The surface that the binder covers on this target, a putative lumazine-binding protein from Cytophagales, mixes greasy and aromatic side chains with several lysines and small polar serines. All structures and binding effects described here come from a model's calculations, and none has been tested by experiment.

Target sequence: MKKHTRMSPLKFTLLISCCLFSFTNAFSQAYDPEIMLTVKLLFDGMRAGDSTKVRNAFALGAVMMSVPKDPKDSLAVKKSSIDGFVKAVGTPHPDKWDEQIYNVDISCDLPMAIVWAPYKFYLGDKFSHCGVNVFTLIRMSNGWKITSVTDTRRKENCLVSAN
Starting binder sequence: MKKLSKEEAERLYAAYYLTVFGLEDDEEFKIDTGKYKLTVTKDKNNPNAYVIELEKDGEKYKAILEVE

A model of the two together, with the target as the first chain:
Amino acid sequence: MKKHTRMSPLKFTLLISCCLFSFTNAFSQAYDPEIMLTVKLLFDGMRAGDSTKVRNAFALGAVMMSVPKDPKDSLAVKKSSIDGFVKAVGTPHPDKWDEQIYNVDISCDLPMAIVWAPYKFYLGDKFSHCGVNVFTLIRMSNGWKITSVTDTRRKENCLVSAN
Amino acid sequence: MKKLSKEEAERLYAAYYLTVFGLEDDEEFKIDTGKYKLTVTKDKNNPNAYVIELEKDGEKYKAILEVE
Repeated sequence: MKKHTRMSPLKFTLLISCCLFSFTNAFSQAYDPEIMLTVKLLFDGMRAGDSTKVRNAFALGAVMMSVPKDPKDSLAVKKSSIDGFVKAVGTPHPDKWDEQIYNVDISCDLPMAIVWAPYKFYLGDKFSHCGVNVFTLIRMSNGWKITSVTDTRRKENCLVSAN
Repeated sequence: MKKLSKEEAERLYAAYYLTVFGLEDDEEFKIDTGKYKLTVTKDKNNPNAYVIELEKDGEKYKAILEVE
């Protein structure tokens, strides 16, 4: 004969409340929100043409890289310091630099973080290209700073949000 | 075909920096803004240079811009 034990409404309510608190606390503490504030600072600086914001998102000696589109004999990655990019942000240009990211994944091993960010880049309202940005960040004395950005680039078959 | 000044070539390069960074040797960037048409490619003879072609007001301009 199977014994069926009913939980009282009060005990059931307590269990749900505890799970919600544990879930929200774990989620809010799983990743340092300052990692994404640094990435946001970069994109806000790009949209505003604000070279100071963009430079402040980067560590000293940070690099930009782009993965070759085709597997050619040249295995050399296009690599540059961020100085040219920072200067270009601050140079007047006709179109807003609007980078939109989707399905962001963050991995952290303090003091390091990696951000995987599929993206679409727009010149004003005009689509330019898409791909994935990979940010490497380090927690320094003055906060999280980007040490490298590596991207892939394409004009078709953009990654999109599952949602 | 008229010469595009170095200063204007530099301005155009900076304005499209993120779209031409990582451009492949056989790839081109094109944009038609309604005010002008721009084409940017990698220089075939100098891997540190871009060929910048501008069409504005029915006139065509060209520069080869060496960058660092």

The target offers Phe85, Ala88 and Met46 from helices, Trp97, Phe121, Leu123 and Arg153 from strands, and Lys69, Lys78, Ser80 and His93 from loops. The starting binder, a 68-residue minibinder, meets them mainly with helix 1 and the loop after it. There, Tyr17 and Leu18 pack on the target's Phe85, and Glu27 forms a salt bridge with its Lys69. Each round below applies its changes to the reference, the best design so far.

Round 1: positions 14, 15 and 31

Problem: The starting design is the reference. The changes are p.Ala14Phe, p.Ala15Ile and p.Ile31Trp. In helix 1, Ala14 packs on the target's Ala88 and Thr91, while Ala15 packs on His93 and its backbone hydrogen-bonds to Trp97. Ile31, in strand 1, packs on Lys126. Do larger side chains help here?

Solution: Predicted affinity is lower, so the reference stays. The model gives no trustworthy placement for the variant, so new contacts cannot be read. Crowding is a likely reason, since all three side chains grow at once.

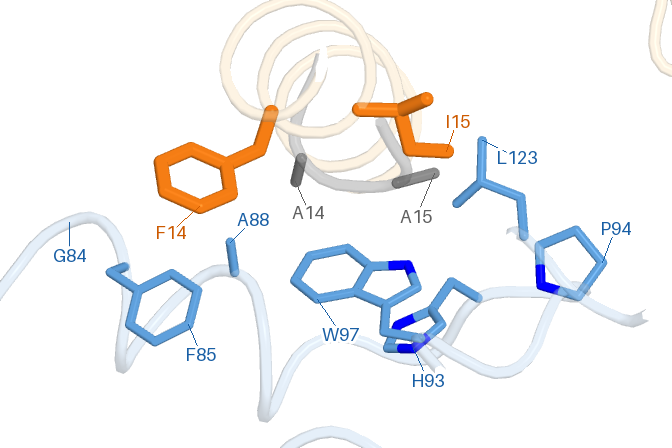
Close-up of p.Ala14Phe and p.Ala15Ile, with the old side chains in gray, the new ones in orange and the target's residues, including Ala88, His93 and Trp97, in blue. Only one of the repeated predictions is pictured each time, with dashes for its possible hydrogen bonds; the text counts only contacts that most of the models share.

Round 2: positions 14 and 22

Problem: The changes are p.Ala14Gly and p.Gly22Phe. Ala14 packs on the target's Ala88 and Thr91; Gly22, in the loop after helix 1, only grazes Ser66 and Lys78. What happens when one side chain disappears and a large one arrives?

Solution: Predicted affinity is higher, and this design becomes the reference. Phe22 now packs on the target's Met64, Met65, Ser66, Lys78 and Ser80, and binder Tyr17 gains a hydrogen bond to Ser80. Gly14 keeps only light contact. The new aromatic surface probably contributes, but the two changes are not separated.

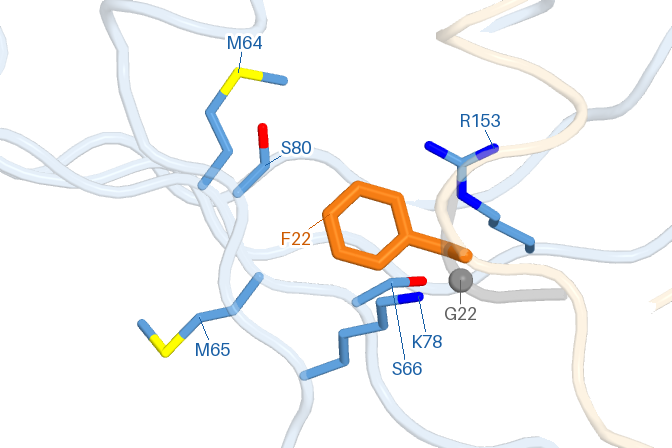
Close-up of p.Gly22Phe with the target's Met64, Met65, Ser66, Lys78, Ser80 and Arg153.

Round 3: positions 11, 47 and 68

Problem: The changes are p.Arg11Gln, p.Pro47Asp and p.Glu68Asp. Arg11, in helix 1, lightly touches the target's Thr91 and Pro92. The loop residues Pro47 and Glu68 have no lasting contact with it. Does the interface notice?

Solution: Predicted affinity is essentially unchanged, and the reference stays. Gln11 still brushes Thr91, Asp47 just reaches Lys78, and Asp68 remains free of the target. The unchanged binder residue Asp26 gains a salt bridge with Lys69. The likely reason for the small effect is that these side chains carry little of the interface.

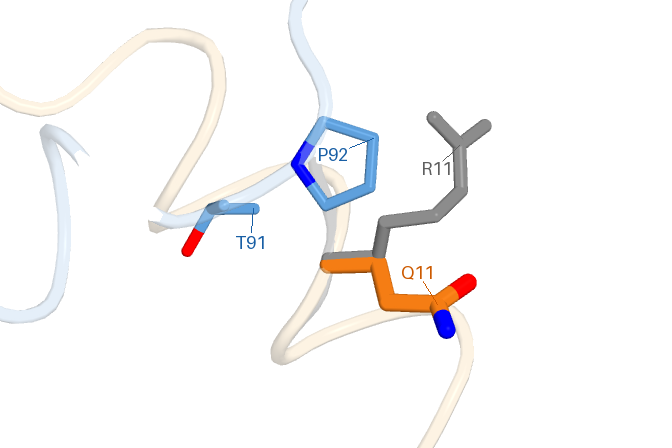
Close-up of p.Arg11Gln with the target's Thr91 and Pro92.

Round 4: positions 21, 41 and 68

Problem: The changes are p.Phe21Asn, p.Thr41Ser and p.Glu68Asp. Phe21, in the loop after helix 1, packs on the target's Lys78, Lys79 and Ser80, and its backbone hydrogen-bonds to Lys78. Thr41, in strand 2, and Glu68 make no lasting contact. Can a small polar side chain replace the ring?

Solution: The reference stays, because predicted affinity is lower. Asn21 hydrogen-bonds to the target's Arg153 but loses the backbone bond to Lys78, and Tyr17 loses its contacts with Ser80. Those losses may outweigh the one new bond.

Round 5: positions 18, 21 and 22

Problem: The changes are p.Leu18Pro, p.Phe21Gly and p.Phe22Tyr. Leu18, in helix 1, packs on the target's Phe85, Trp97 and Phe121, with a backbone hydrogen bond to Arg153. Phe21 packs on Lys78, Lys79 and Ser80; Phe22 packs on Met64, Met65, Ser66, Lys78 and Ser80. How does this stretch respond?

Solution: It responds with lower predicted affinity, and the reference is kept. Pro18 loses Phe85, Gly21 keeps only its backbone bond to Lys78, and Tyr22 trades the methionines for Arg153 and a hydrogen bond to Ser80. Lost nonpolar packing is a likely cause, shared among the three changes.

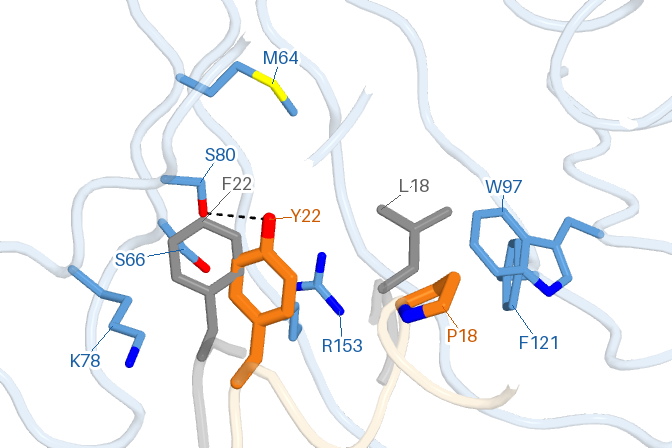
Close-up of p.Leu18Pro and p.Phe22Tyr with target residues including Met64, Ser80, Trp97, Phe121 and Arg153.

Round 6: positions 18 and 24

Problem: The changes are p.Leu18Phe and p.Glu24Asp. Leu18 packs on the target's Phe85, Trp97 and Phe121, and its backbone bonds to Arg153. Glu24, in the loop, packs on Pro68 and Lys69, and its side chain hydrogen-bonds to the backbone of Lys69. Is a ring at 18 an improvement?

Solution: Not in this pairing: predicted affinity is lower and the reference stands. Phe18 adds the target's Met46 to its packing, Asp24 forms a salt bridge with Lys69, and binder Glu10 forms another with Lys87. However, the binder shifts, and the backbone bonds from positions 15 and 18 are lost. The contacts do not settle which difference matters.

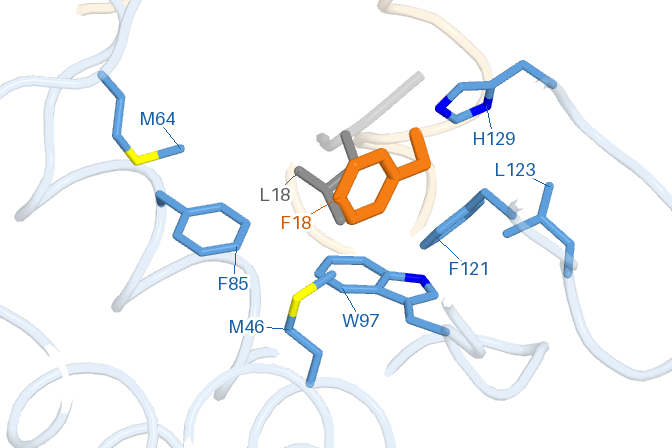
Close-up of p.Leu18Phe with target residues including Met46, Phe85, Trp97, Phe121 and Leu123.

Round 7: positions 18 and 68

Problem: The changes are p.Leu18Phe and p.Glu68Asp. Leu18 has the same contacts with the target's Phe85, Trp97, Phe121 and Arg153, while Glu68 has no steady partner. What does the ring do with Glu24 left intact?

Solution: Predicted affinity again comes out lower, and the reference does not change. Phe18 packs on the target's Met46, Phe85, Trp97 and Phe121, and Asp68 comes lightly near Lys79, Ser80 and Ser81. The binder shifts once more, and Tyr16 loses Leu123. The extra packing evidently does not suffice, though the contacts do not show why.

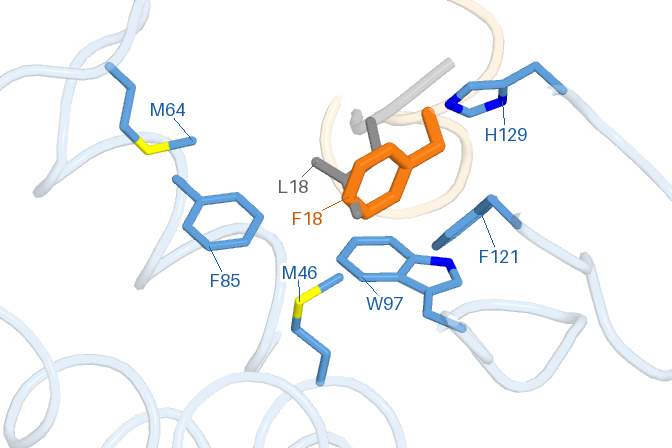
Close-up of p.Leu18Phe with the target's Met46, Met64, Phe85, Trp97, Phe121 and His129.

Round 8: positions 24 and 27

Problem: The changes are p.Glu24Leu and p.Glu27Lys. Both loop glutamates face the target's Lys69: Glu24 hydrogen-bonds to its backbone and also packs on Pro68, and Glu27 forms a salt bridge with it. What if both negative charges go?

Solution: Predicted affinity is much lower, and the reference remains. No reliable arrangement emerges from the model, so there are no new contacts to describe. A likely reason is charge: Lys27 would put a positive group where a negative one met the target's lysine.

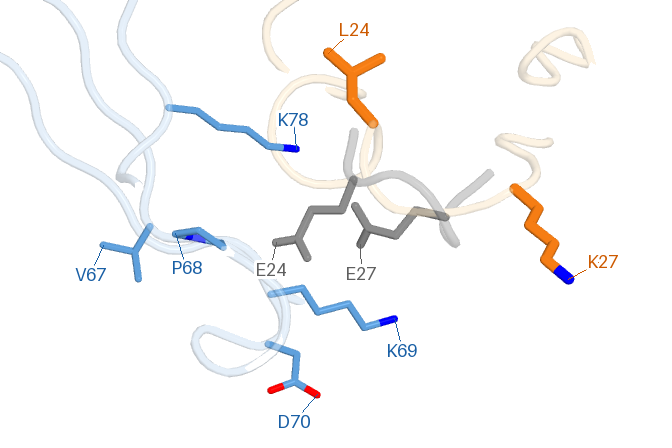
Close-up of p.Glu24Leu and p.Glu27Lys with the target's Val67, Pro68, Lys69, Asp70 and Lys78.

Round 9: positions 18 and 47

Problem: The changes are p.Leu18Phe and p.Pro47Asp. Leu18 packs on the target's Phe85, Trp97 and Phe121, with its backbone bond to Arg153; Pro47 lacks a steady contact. Does this partner alter the picture at 18?

Solution: The reference is retained, with predicted affinity far lower. Phe18 again reaches the target's Met46 along with Phe85, Trp97 and Phe121, Asp47 grazes Lys78, and Glu10 pairs with Lys87. Ala15 loses its backbone bond to Trp97. Nothing in these contacts accounts for so large a drop.

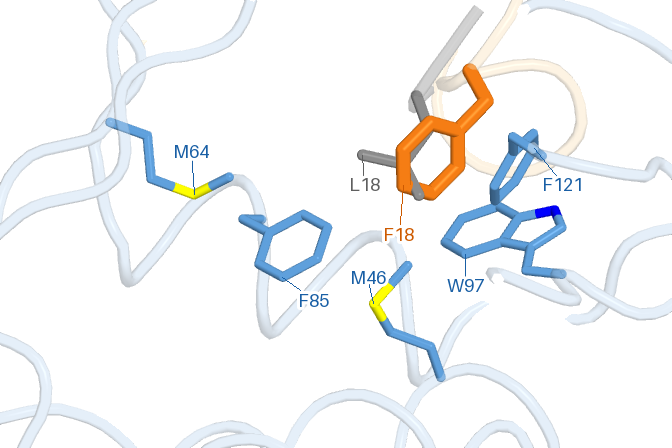
Close-up of p.Leu18Phe with the target's Met46, Met64, Phe85, Trp97 and Phe121.

Round 10: positions 15, 17 and 27

Problem: The changes are p.Ala15Ser, p.Tyr17Met and p.Glu27Thr. Ala15 packs on the target's His93 and bonds through its backbone to Trp97. Tyr17 hydrogen-bonds to Ser80 and packs on Ser80, Gly84, Phe85, Ala88 and Trp97. Glu27 pairs with Lys69. Are these roles replaceable?

Solution: Together they appear not to be, as predicted affinity is far lower and the reference holds. The modelled position is too uncertain to yield contacts. Losing both the tyrosine ring and the negative charge facing Lys69 may explain the result, but no single change can be blamed.

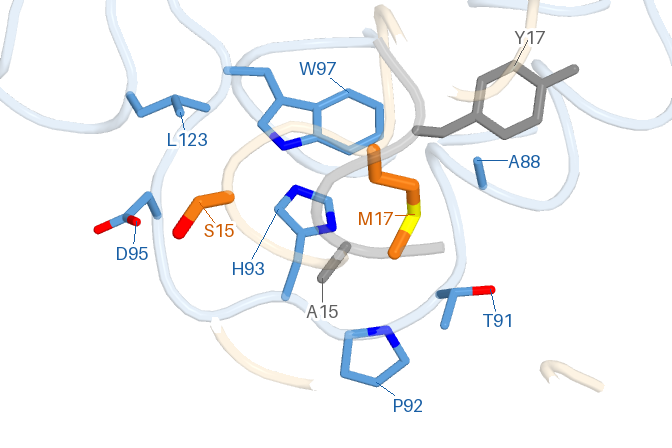
Close-up of p.Ala15Ser and p.Tyr17Met with target residues including Ala88, His93, Trp97 and Leu123.

Round 11: positions 17, 21 and 27

Problem: The changes are p.Tyr17Arg, p.Phe21Asn and p.Glu27Ser. Tyr17 packs among the target's Gly84, Phe85, Ala88 and Trp97 and bonds to Ser80; Phe21 packs on Lys78, Lys79 and Ser80; Glu27 pairs with Lys69. Can polar side chains take over?

Solution: Predicted affinity falls a long way, leaving the reference in place. The variant has no dependable modelled placement. Arg17 would bring a positive charge to a largely nonpolar patch, a plausible part of the cause.

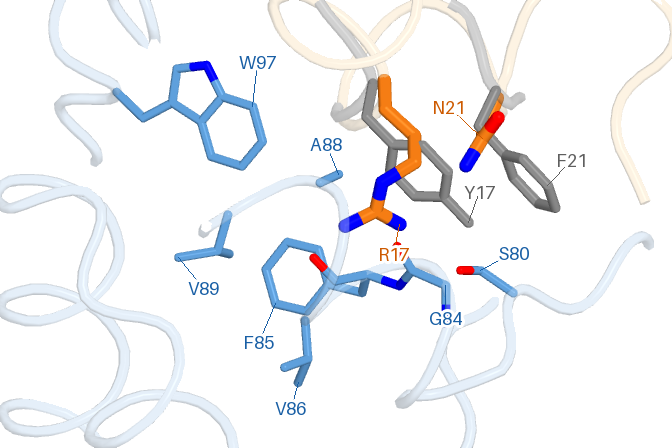
Close-up of p.Tyr17Arg and p.Phe21Asn, laid onto the earlier design's pose, with target residues including Ser80, Phe85, Ala88 and Trp97.

Round 12: positions 18, 22 and 27

Problem: The changes are p.Leu18Ile, p.Phe22Tyr and p.Glu27Arg. Leu18 packs on the target's Phe85, Trp97 and Phe121, Phe22 on a patch including Met64 and Met65, and Glu27 pairs with Lys69. Two changes are modest and one reverses a charge. What is the combined effect?

Solution: It is a large loss: predicted affinity is far lower, and the reference is unchanged. The model cannot place the variant securely. Repulsion between Arg27 and the target's Lys69 is a reasonable suspect, though the other two changes may share the blame.

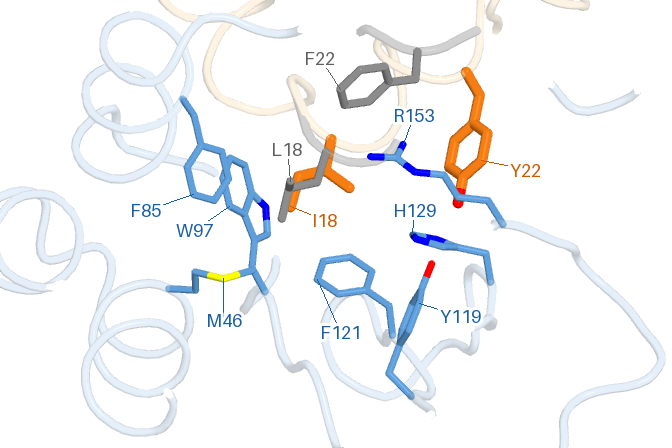
Close-up of p.Leu18Ile and p.Phe22Tyr with target residues including Met46, Phe85, Trp97, Phe121 and Arg153.

Round 13: positions 16 and 22

Problem: The changes are p.Tyr16Ile and p.Phe22Leu. Tyr16, in helix 1, packs on the target's Pro94 and Leu123. Phe22 packs on Met64, Met65, Ser66, Lys78 and Ser80. Will greasy side chains without rings do?

Solution: With these two changes, predicted affinity is far lower, so the reference survives. The computed pose is not credible enough to read contacts from. Both positions lose aromatic surface, which likely weakens the packing.

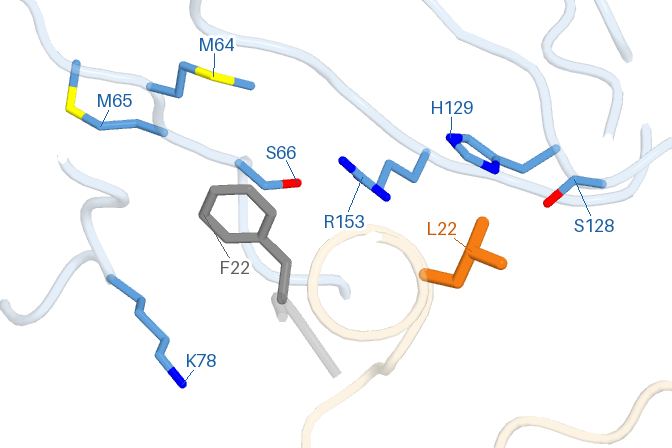
Close-up of p.Phe22Leu, laid onto the earlier design's pose, with target residues including Met64, Met65, Ser66, Lys78 and Arg153.

Round 14: positions 15, 22 and 29

Problem: The changes are p.Ala15Ile, p.Phe22Tyr and p.Phe29Ala. Ala15 packs on the target's His93 and bonds through its backbone to Trp97; Phe22 packs on a patch including Met64 and Met65; Phe29, in strand 1, packs on Leu123. Does added bulk at 15 offset the ring lost at 29?

Solution: Predicted affinity is far lower, and the reference carries on. The variant's position on the target stays unresolved. Removing the ring at 29 probably costs packing on Leu123, but the share of each change is unknown.

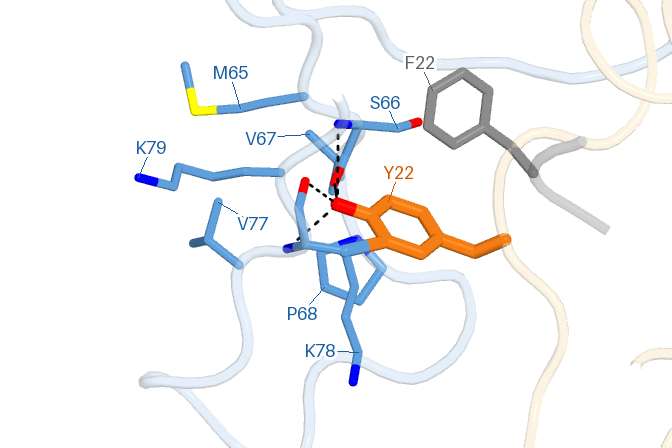
Close-up of p.Phe22Tyr with target residues including Met65, Ser66, Pro68, Lys78 and Lys79.

Round 15: positions 24, 31 and 42

Problem: The changes are p.Glu24Ala, p.Ile31Thr and p.Lys42Leu. Glu24 hydrogen-bonds to the backbone of the target's Lys69 and packs on Pro68. Ile31 packs on Leu123 and Lys126. Lys42, in strand 2, sits near Lys78, which has the same charge. Does removing that clash of charges pay for the rest?

Solution: No gain appears; predicted affinity is far lower and the reference stays. The model is unsure where this binder sits. Ala24 cannot make the side-chain hydrogen bond of Glu24, a likely contribution to the loss.

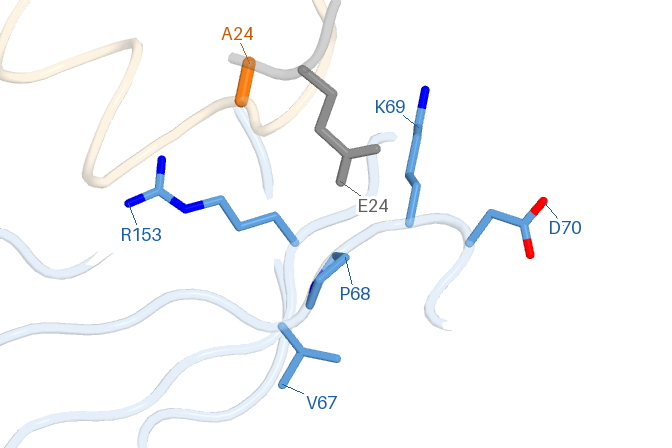
Close-up of p.Glu24Ala, laid onto the earlier design's pose, with the target's Val67, Pro68, Lys69, Asp70 and Arg153.

Round 16: positions 17 and 33

Problem: The changes are p.Tyr17Phe and p.Thr33Tyr. Tyr17 hydrogen-bonds to the target's Ser80 and packs on Ser80, Gly84, Phe85, Ala88 and Trp97. Thr33, in a loop, lightly touches Asp95 and Lys126. One hydroxyl leaves and another arrives; how do they balance?

Solution: Predicted affinity is far lower, and the reference remains in force. Phe17 keeps the target's Gly84, Phe85 and Ala88 but loses Ser80 and Trp97. Tyr33 hydrogen-bonds to Asp95 and packs on Lys126, while Ile31 and Asp32 lose their contacts with Lys126. The lost contacts may matter more than the new ones, but their size does not obviously explain the drop.

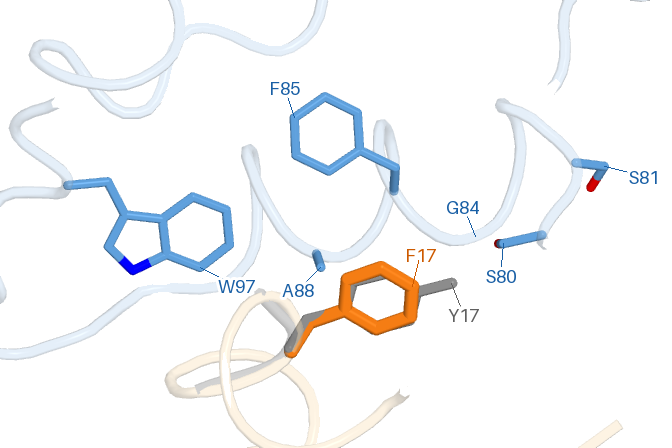
Close-up of p.Tyr17Phe with the target's Ser80, Ser81, Gly84, Phe85, Ala88 and Trp97.

Round 17: positions 15, 17 and 36

Problem: The changes are p.Ala15Phe, p.Tyr17Leu and p.Tyr36Trp. Ala15 packs on the target's His93 and bonds through its backbone to Trp97. Tyr17 bonds to Ser80 and packs on residues including Phe85, Ala88 and Trp97. Tyr36, in a loop, barely reaches Pro94. Can the ring move from 17 to 15?

Solution: The prediction is unfavorable: affinity is far lower, and the reference stands. No contact can be assigned with confidence. Phe15 is much bulkier than alanine and may crowd the helix against the target, though Tyr17 is lost too.

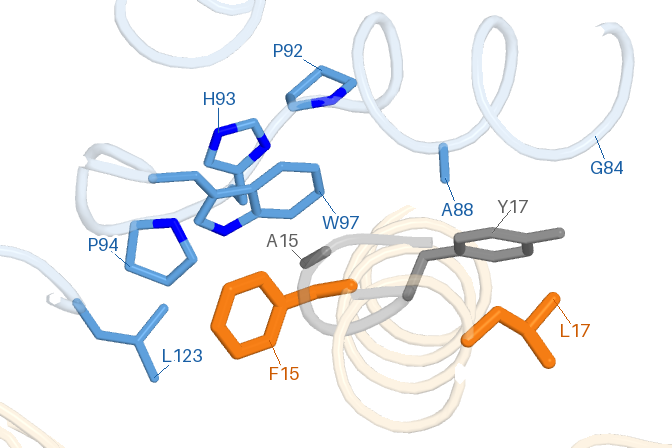
Close-up of p.Ala15Phe and p.Tyr17Leu with target residues including Ala88, His93, Pro94, Trp97 and Leu123.

Round 18: positions 21 and 22

Problem: The changes are p.Phe21Leu and p.Phe22Met. Phe21 packs on the target's Lys78, Lys79 and Ser80 and bonds through its backbone to Lys78; Phe22 packs on Met64, Met65, Ser66, Lys78 and Ser80. Are two flexible, greasy side chains as good as two rings?

Solution: Far lower predicted affinity is the answer, and the reference persists. The variant's docking is left undetermined. The missing ring at 22 is one possible reason, but position 21 changes with it.

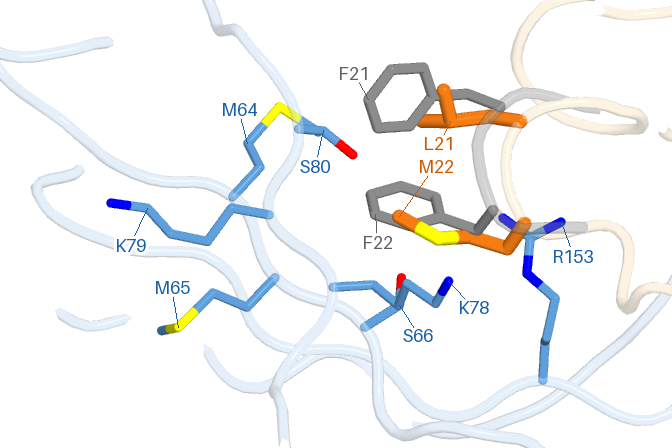
Close-up of p.Phe21Leu and p.Phe22Met with target residues including Met64, Met65, Lys78, Ser80 and Arg153.

Round 19: positions 18, 19 and 21

Problem: The changes are p.Leu18Phe, p.Thr19Gln and p.Phe21Asn. Leu18 packs on the target's Phe85, Trp97 and Phe121, with a backbone bond to Arg153. Thr19, in helix 1, packs on Phe121. Phe21 packs on Lys78, Lys79 and Ser80, with a backbone bond to Lys78. Two of these changes have appeared before with other partners. What does this grouping do?

Solution: Predicted affinity is higher, and this design becomes the reference. Phe18 packs on the target's Met46, Phe85, Trp97 and Phe121, and Gln19 packs on Leu123. Asn21 keeps the backbone bond to Lys78 and hydrogen-bonds to Ser80, a polar match that may help. Yet the backbone bonds from 15 and 18 are lost, as in the earlier Phe18 rounds, so the benefit seems to belong to the combination.

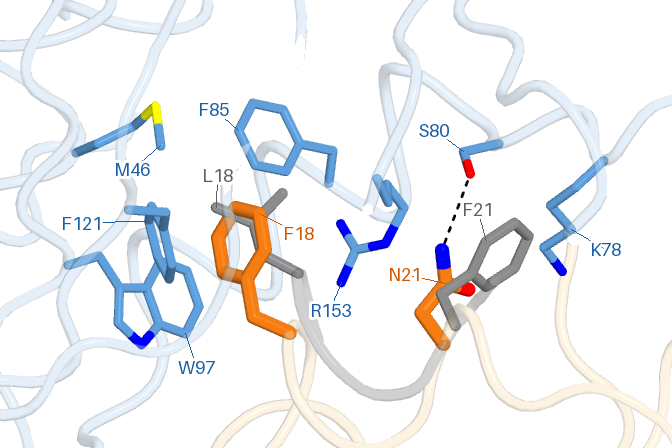
Close-up of p.Leu18Phe and p.Phe21Asn with target residues including Met46, Lys78, Ser80, Phe85, Trp97 and Phe121.

The overall best

The last reference is the best design overall, with predicted affinity far higher than the starting binder's. It carries Gly14, Phe18, Gln19, Asn21 and Phe22.

Final binder sequence: MKKLSKEEAERLYGAYYFQVNFLEDDEEFKIDTGKYKLTVTKDKNNPNAYVIELEKDGEKYKAILEVE

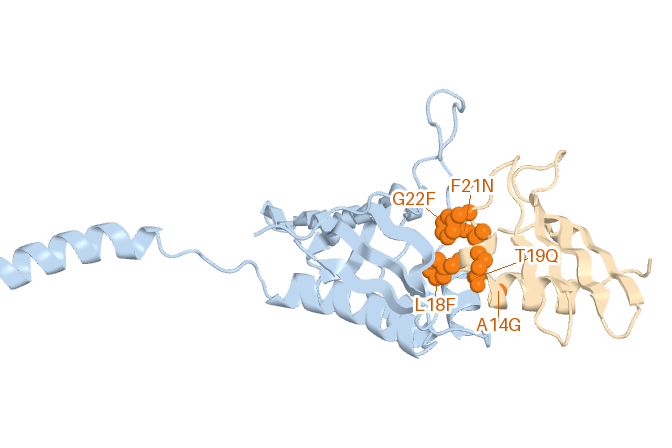
The whole final complex, with the target in pale blue, the binder in pale orange and the side chains that differ from the start as orange spheres.

What this target wants from a binder

The predictions favor a helix that lays aromatic side chains on the target's nonpolar patch. Tyr17 packs there on Phe85, Ala88 and Trp97, and every replacement tried, even phenylalanine, accompanies a large loss. Position 18 needs a greasy side chain, but phenylalanine is favored only alongside Gln19 and Asn21; proline and isoleucine both appear in losing sets. Tyr16 is best kept, on the evidence of one paired change.

Positions 14 and 15 seem to want small residues. Glycine at 14 belongs to a favorable pair, and phenylalanine there to an unfavorable set. At 15, serine, isoleucine and phenylalanine all occur in losing sets, so alanine is the safer choice.

In the loop, Phe22 suits the surface around the target's Ser66 and Arg153, while tyrosine, leucine and methionine there all come with losses. Asn21 can bond to Ser80, but its value depends on its partners. Glutamates at 24 and 27 suit the target's Lys69. Avoid positive charge at 27 above all, and be wary of neutral residues at either position. Since nearly all these changes were tried in groups, each lesson is a computed tendency, not a proven rule for a single residue.